# Side-chain replacements in a minibinder against a DUF4325 protein

The target was a DUF4325 domain-containing protein from Butyrivibrio.

Target sequence: MSTIDIDGIFAPGEVVYNNFHISSTKTMEEQWDNLHEDLIQVEYEGGLILDIGWYPECDPTGRFIINLIKDYNWENPLKRIEAKNIGEMYRAINAIIVEFIQKKNY

Starting binder: NKEEKEKLAEELKPEYQEVSEIRRTFKYAFEEAIKQGKLSEEEAEKAEEILRILSEEKERLLSIIRELKQ

Modelled complex:
């Protein structure tokens, strides 16, 4: 059973997929083959997509990239944050939601 | 032997990463084209099929790398 409350963390977004299987109790080298580019994607109103992935894929020396994009403009995200661990990743997600979803209505 | 398998696995990782990048680049281009109304229904269906094929090849490469590292 997943320990992550998807609806609580990403509200009011719609989770498109969640393939996140990265444990905070293992090194990235131990779980290298879970370090995917396609970890979590959430859709919000106003053409907003929150995208979380690990880059380079399956490379333990990489990092999480958290992108907020609008209208499929992947080349120029509204916000891009790099996170080296799961704690930083969650803080980045929360910061984006507060600033762009809660503060800015569409 | 195990040493040779591990060396091959490390040599294949960059190839896997290239396939992953090609797939992602392709996906983003098609998503943008769909949003702009540039694709017919038939073209969109072919694009989804291409993405499915790339995803399958990506997963097959990862499976091979996993087996070599076992």
């Amino acid at each position: 059973m997943s320990t992550i409350d998807i609806d609580g963390i990403f509200a009011p977004g719609e989770v498109v997929y969640n393939n996140f299987h990265i444990s905070s109790t293992k090194t990235m080298e131990e779980q290298w083959d879970n370090l995917h580019e396609d970890l979590i994607q959430v859709e919000y109103e106003g053409g907003l997509i929150l995208d979380i992935g690990w880059y380079p894929e399956c490379d333990p020396t990489g990092r999480f990239i958290i992108n907020l994009i609008k209208d499929y403009n992947w080349e120029n995200p509204l916000k891009r944050i790099e996170a080296k661990n799961i704690g930083e990743m969650y803080r980045a997600i929360n910061a984006i939601i507060v600033e762009f979803i809660q503060k800015k209505n569409y | 032997n195990k040493e040779e398998k591990e060396k091959l696995a490390e040599e294949l990782k960059p190839e896997y990463q290239e396939v992953s990048e090609i797939r992602r680049t392709f996906k983003y281009a098609f998503e943008e084209a769909i949003k702009q109304g540039k694709l017919s229904e038939e073209e969109a269906e072919k694009a989804e099929e291409i993405l499915r094929i790339l995803s399958e090849e990506k997963e097959r490469l990862l499976s091979i790398i996993r087996e070599l590292k076992q």

All structures and effects on binding described here were computed, and none was measured.

## 1. p.Arg24Trp + p.Glu32Gln

On binder helix 1, Arg24 formed salt bridges with target Glu37 and Asp38 and hydrogen-bonded to the Glu37 backbone and Tyr55. Binder Glu32 only grazed target Tyr72. Against the starting design, the first baseline, this mutant showed a predicted loss. It could not be placed reliably, probably because tryptophan cannot reproduce arginine's charged network, although the replacements were not separated.

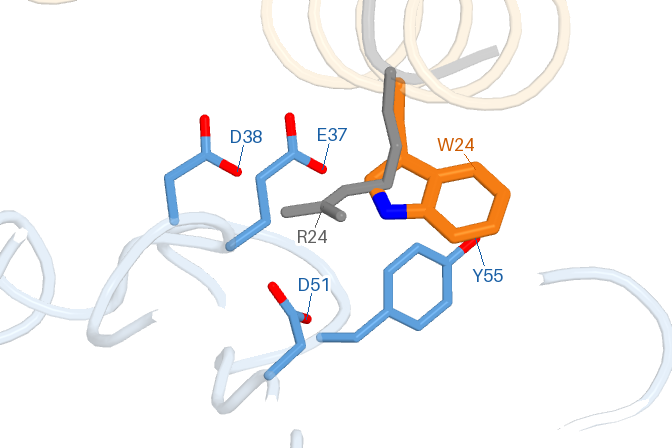
Binder p.Arg24Trp near target Glu37, Asp38 and Tyr55, with the old side chain gray, the new one orange and target residues blue. Here and below, any dashes link polar atoms that lie close in one sampled model; a bond that most other predictions lack is treated as absent in the text.

## 2. p.Arg23Tyr

Binder Arg23, on helix 1, made a salt bridge with target Asp38. Tyrosine brought a predicted loss and an uncertain binding position. This lone replacement suggested that Asp38 needed a positive partner.

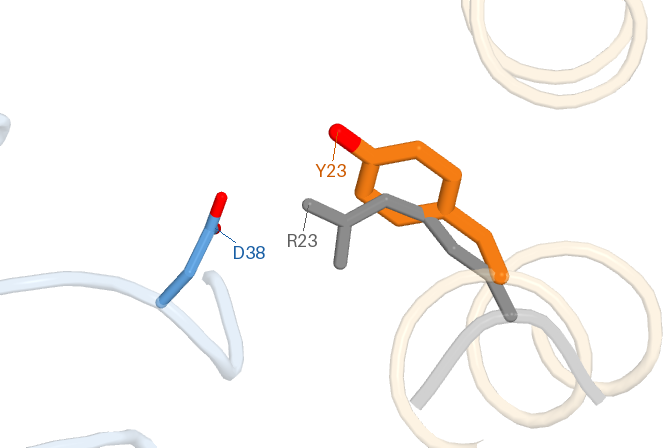
Binder p.Arg23Tyr beside target Asp38.

## 3. p.Glu21Lys + p.Tyr28Trp

Along binder helix 1, Glu21 brushed target Glu37 and Tyr28 rested against target Trp74. Predicted binding was essentially unchanged, so the baseline stayed. Lys21 remained marginal and Trp28 kept the aromatic packing. Binder Ser20 gained a hydrogen bond to Glu37, without evident benefit.

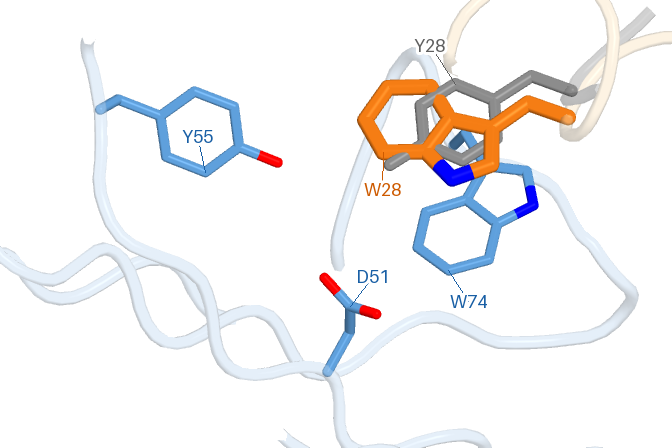
Binder p.Tyr28Trp with target Asp51, Tyr55 and Trp74.

## 4. p.Glu32Leu + p.Lys69Asn

Binder Glu32 lay at the fringe of target Tyr72, while Lys69, on helix 2, packed against target Trp32. The prediction hardly moved, and neither replacement was kept. Leu32 settled against Tyr72, but the shorter Asn69 nearly lost Trp32, so the two effects may have cancelled.

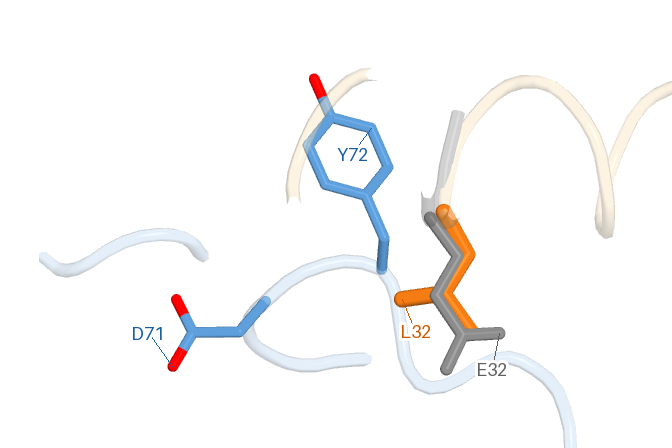
Binder p.Glu32Leu near target Asp71 and Tyr72.

## 5. p.Lys27His + p.Leu62Ala

Binder Lys27, on helix 1, lightly touched target Tyr17, Asp38 and Gln41; Leu62, on helix 2, leaned on target Trp32. A large predicted loss followed, with no dependable model of the complex. Removing hydrophobic bulk from Trp32 was a plausible cause, though losing a positive charge near Asp38 could also have mattered.

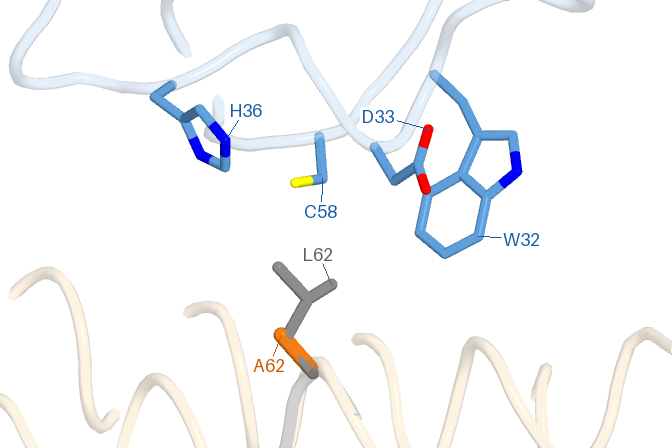
Binder p.Leu62Ala, overlaid on the baseline pose, with target Trp32, Asp33, His36 and Cys58.

## 6. p.Lys58Glu + p.Lys69Phe

On binder helix 2, Lys58 paired with target Glu57 and Lys69 lay against target Trp32. The predicted loss was large, and the binder's placement became uncertain. Glu58 would have turned attraction to Glu57 into repulsion, a likely explanation, but the effect of Phe69 remained unknown.

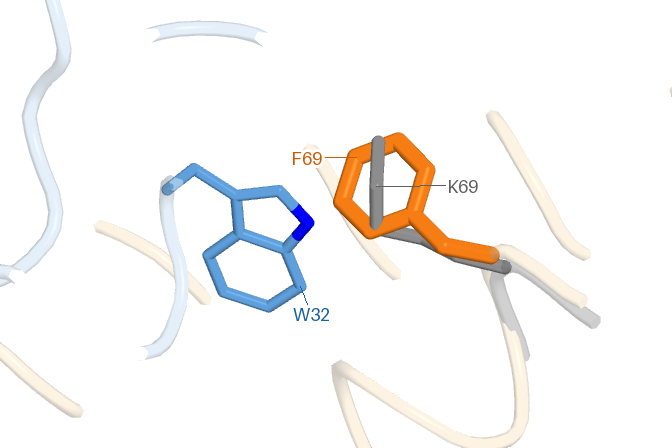
Binder p.Lys69Phe, overlaid on the baseline pose, beside target Trp32.

## 7. p.Glu21Asp + p.Tyr28Trp

Binder Glu21 had minimal contact with target Glu37, and binder Tyr28 packed against target Trp74. This pair delivered a predicted gain and became the baseline. Trp28 offered Trp74 a broader ring, while Asp21 sat close to the like charge of Glu37. Mutant 3 also carried Trp28, so aspartate at 21 fared better than lysine in that setting, a preference the contacts did not explain.

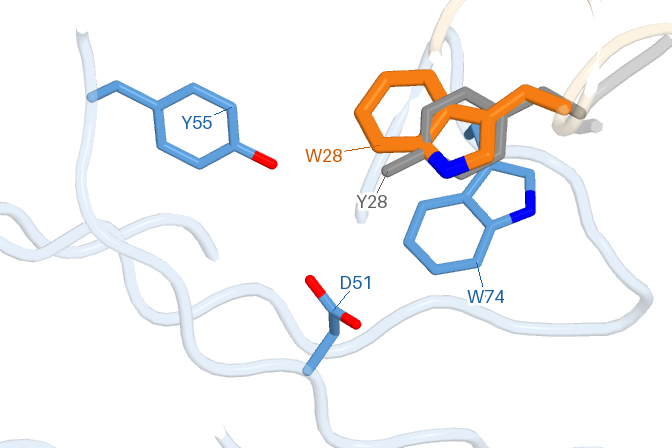
Binder p.Tyr28Trp facing target Asp51, Tyr55 and Trp74.

## 8. p.Lys35Glu + p.Lys69Glu

The binder's Lys35, on helix 1, contacted target Tyr72, and its Lys69 contacted target Trp32. Reversing both charges produced a predicted loss. Glu35 still reached Tyr72 but lay near target Asp71, and Glu69 scarcely met Trp32. Repulsion, thinner packing or both could have been responsible.

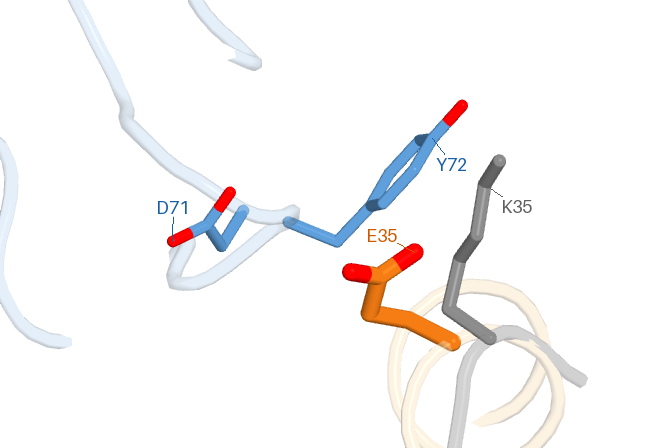
Binder p.Lys35Glu with target Asp71 and Tyr72.

## 9. p.Tyr16Phe

Binder Tyr16, on helix 1, packed against Glu57 and Cys58 in a target loop. Removing its hydroxyl gave a predicted gain, and Phe16 joined the baseline. The ring kept both contacts. Elsewhere on the binder, Gln17 gained a hydrogen bond to the Glu57 backbone and Leu62 reached Cys58, while Ser20 stopped packing against Glu57. The less polar ring may have let the loop settle more snugly.

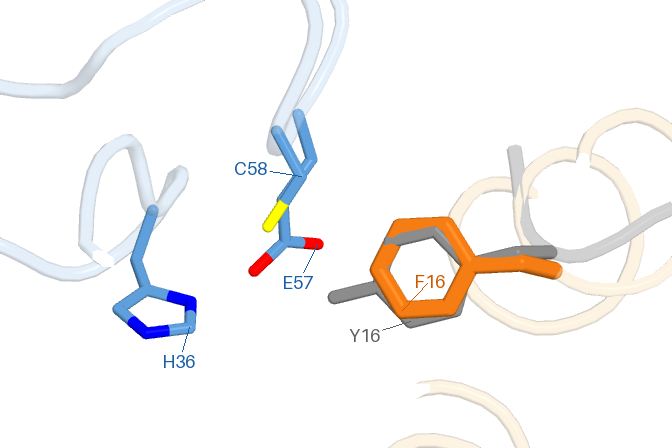
Binder p.Tyr16Phe near target His36, Glu57 and Cys58.

## 10. p.Glu32Lys

Binder Glu32 still only skimmed target Tyr72. The charge reversal was neutral in the prediction and was not retained. Lys32 was equally peripheral, which probably explained the tolerance. At target Glu57, binder Ser20 regained its packing and binder Gln17 lost its backbone hydrogen bond.

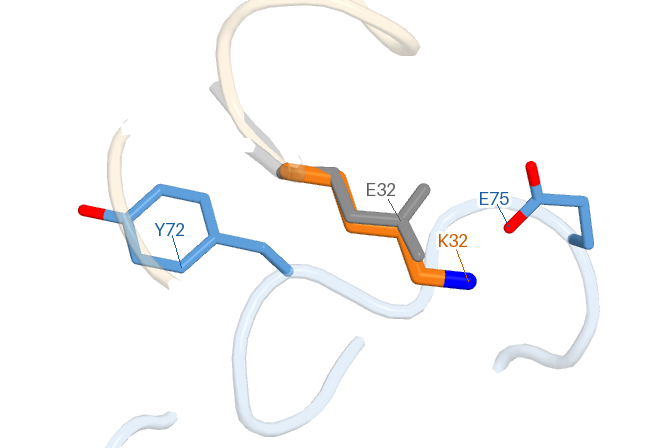
Binder p.Glu32Lys near target Tyr72 and Glu75.

## 11. p.Lys58His + p.Arg66Tyr

Both residues made salt bridges from binder helix 2: Lys58 to target Glu57, and Arg66 to target Asp33, with additional packing against target Trp32. The outcome was a predicted loss. His58 hydrogen-bonded to Glu57 and Tyr66 preserved the packing, but both salt bridges vanished, as did the hydrogen bond from binder Ser20 to target Glu37. Neutral contacts apparently made poor substitutes for the charge pairs.

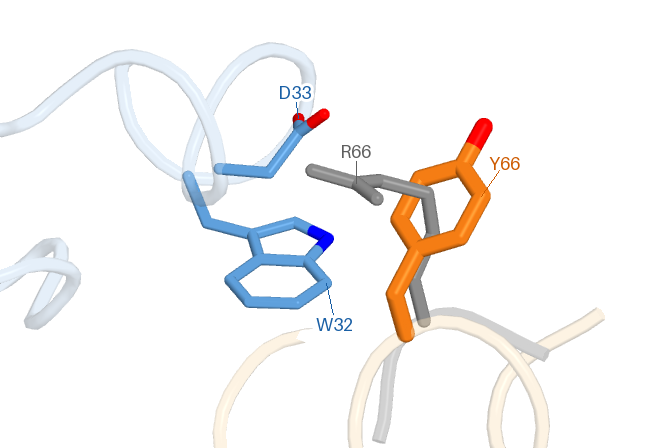
Binder p.Arg66Tyr with target Trp32 and Asp33.

## 12. p.Phe16Tyr + p.Arg23Gln

Binder Phe16 lay against target Glu57 and Cys58, and binder Arg23 paired with target Asp38. This mutant suffered a large predicted loss and yielded no trustworthy pose. Restoring tyrosine undid the improvement from mutant 9, and neutralizing position 23 probably added to the cost, consistent with mutant 2.

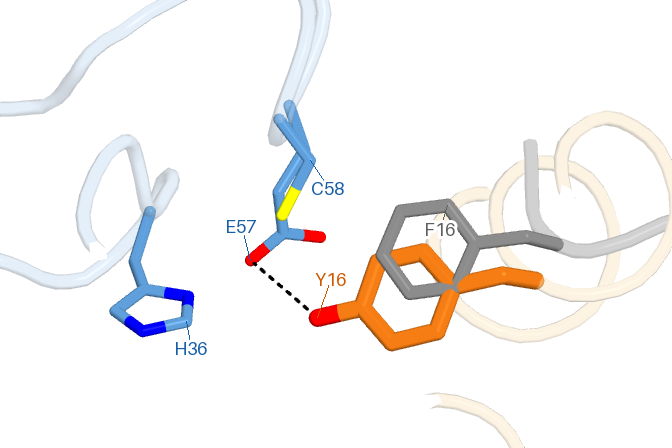
Binder p.Phe16Tyr beside target His36, Glu57 and Cys58.

## 13. p.Arg24His + p.Lys58Arg

In this baseline, binder Arg24 packed against target Glu37 and Tyr55 and formed a salt bridge with Glu37. Binder Lys58 bridged to target Glu57. Together the replacements caused a predicted loss.

His24 kept the packing and hydrogen-bonded to Tyr55, but lacked the salt bridge. Arg58 still paired with Glu57 and added a hydrogen bond to target His36. Binder Ser20 traded its hydrogen bonds to Glu37 and Glu57 for packing against Glu57, and binder Leu62 left target Cys58. The missing charge at 24 was a likely contributor, though Arg58 may also have shifted the fit.

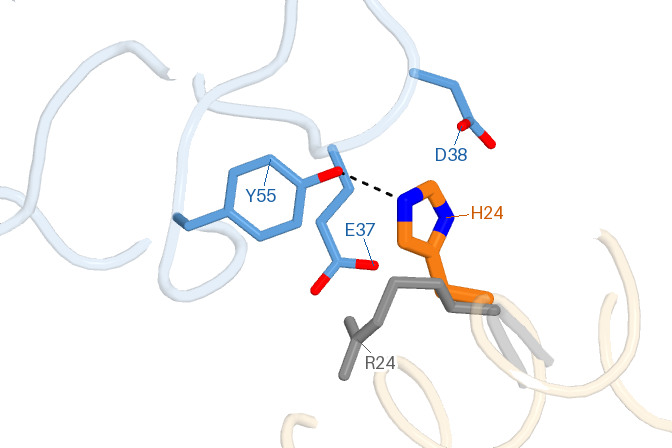
Binder p.Arg24His with target Glu37, Asp38 and Tyr55.

## 14. p.Lys35Ala + p.Lys69Arg

Binder Lys35 by now formed a salt bridge with target Asp71 besides touching Tyr72, while binder Lys69 rested on target Trp32. A predicted gain made this mutant the new baseline. Ala35 kept the Tyr72 contact without the salt bridge, and Arg69 stayed against Trp32. Arginine's flat, charged end can suit an aromatic face, but the contacts did not reveal which replacement helped.

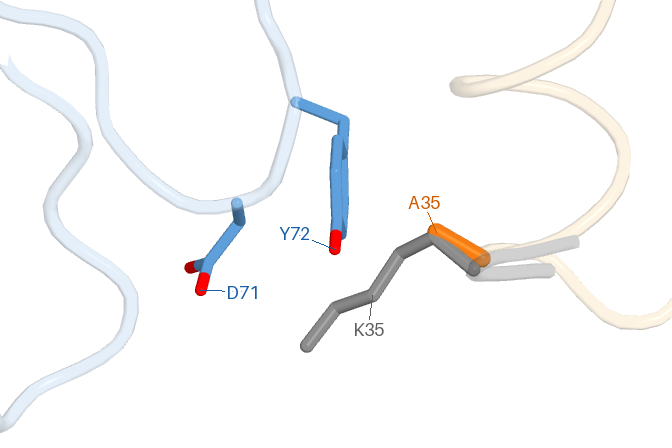
Binder p.Lys35Ala near target Asp71 and Tyr72.

## 15. p.Phe16Leu + p.Arg66Glu

Binder Phe16 contacted target Glu57 and Cys58; binder Arg66 packed against target Trp32 and paired with Asp33. The model returned a predicted loss. Both new side chains kept their packing partners, but Glu66 faced Asp33 with a like charge, a probable penalty. Binder Gln17 and Ser20 packed more against the Glu57 loop, whereas binder Arg24 and Leu62 lost packing against Glu37 and Cys58, respectively. Leu16's own effect was unresolved.

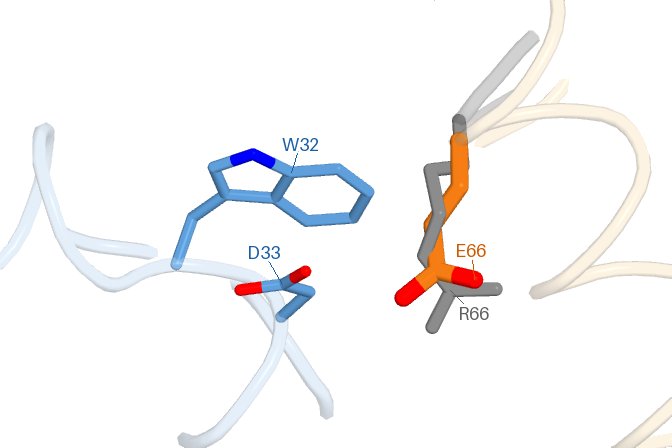
Binder p.Arg66Glu beside target Trp32 and Asp33.

## 16. p.Glu31Val + p.Glu32Asn

On binder helix 1, Glu31 packed against target Tyr72 and hydrogen-bonded to target Trp74, while Glu32 stayed at the rim. Replacing both led to a predicted loss. Val31 retained the packing but could not form the hydrogen bond, and Asn32 only grazed the two rings. Given the earlier tolerance at 32, the missing bond seemed the likelier cause.

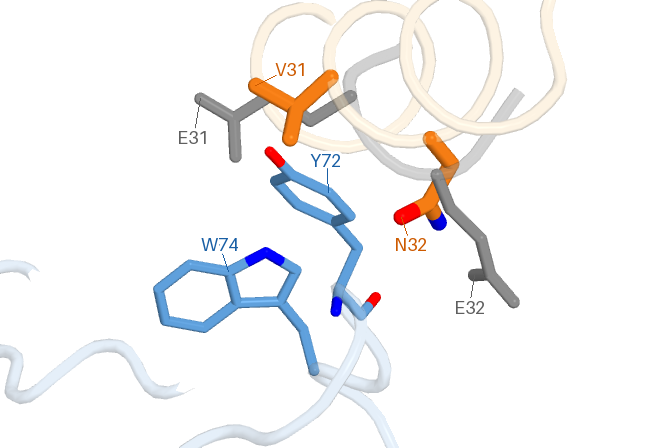
Binder p.Glu31Val + p.Glu32Asn with target Tyr72 and Trp74.

## 17. p.Glu31Gln

Binder Glu31 again supplied packing against target Tyr72 and a hydrogen bond to target Trp74. Glutamine left predicted binding about level, and the baseline stood. Gln31 preserved both contacts, suggesting that reach and hydrogen bonding mattered more here than charge.

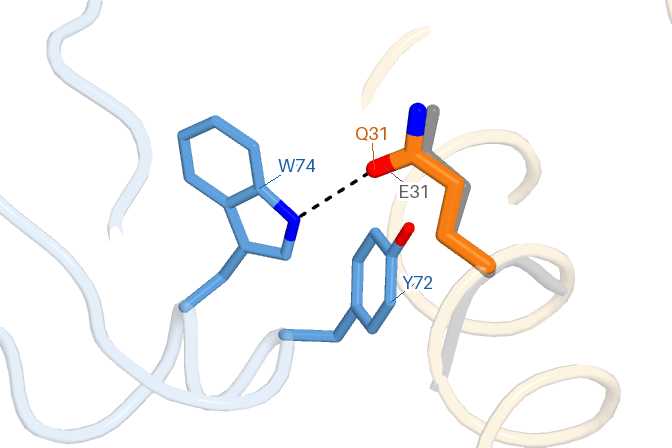
Binder p.Glu31Gln near target Tyr72 and Trp74.

## The resulting binder

Mutant 14 was the best design overall, carrying p.Tyr16Phe + p.Glu21Asp + p.Tyr28Trp + p.Lys35Ala + p.Lys69Arg. It showed a large predicted gain over the start, with a confidently modelled interface.

Final binder: NKEEKEKLAEELKPEFQEVSDIRRTFKWAFEEAIAQGKLSEEEAEKAEEILRILSEEKERLLSIIRELRQ

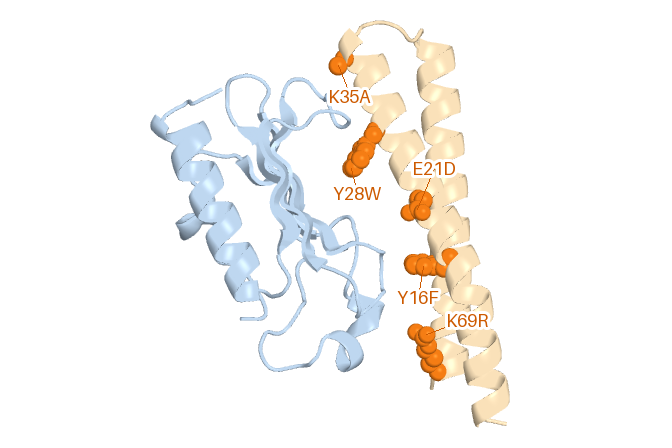
The whole final complex, with the target pale blue, the binder pale orange and side chains that differ from the start as orange spheres.

## What the predictions favored

The predictions favored positive side chains opposite the target's acids: binder Arg23 at Asp38, Arg24 at Glu37, Lys58 at Glu57 and Arg66 at Asp33. Every mutant that removed one of these charges lost ground, although only position 23 was tested alone. Binder Gln17 and Ser20 added hydrogen bonds to Glu57, with Ser20 also reaching Glu37.

Packing completed the interface. The target's Glu57–Cys58 loop preferred phenylalanine to tyrosine at binder position 16. Target Trp32 was covered by the long or hydrophobic side chains of binder Leu62, Ile65, Arg66 and Arg69. Target Tyr72 and Trp74 were suited by an aromatic residue at binder position 28 and a hydrogen-bonding glutamate or glutamine at 31. Binder position 32 was permissive, and alanine sufficed at 35.

The results argued against acids at binder positions 35, 58 and 66, shrinking Leu62, and removing the hydrogen bond at 31, though each was tested alongside another replacement. Charge matching was not the whole story, since the best design held binder Asp21 near target Glu37 and did without the salt bridge to target Asp71.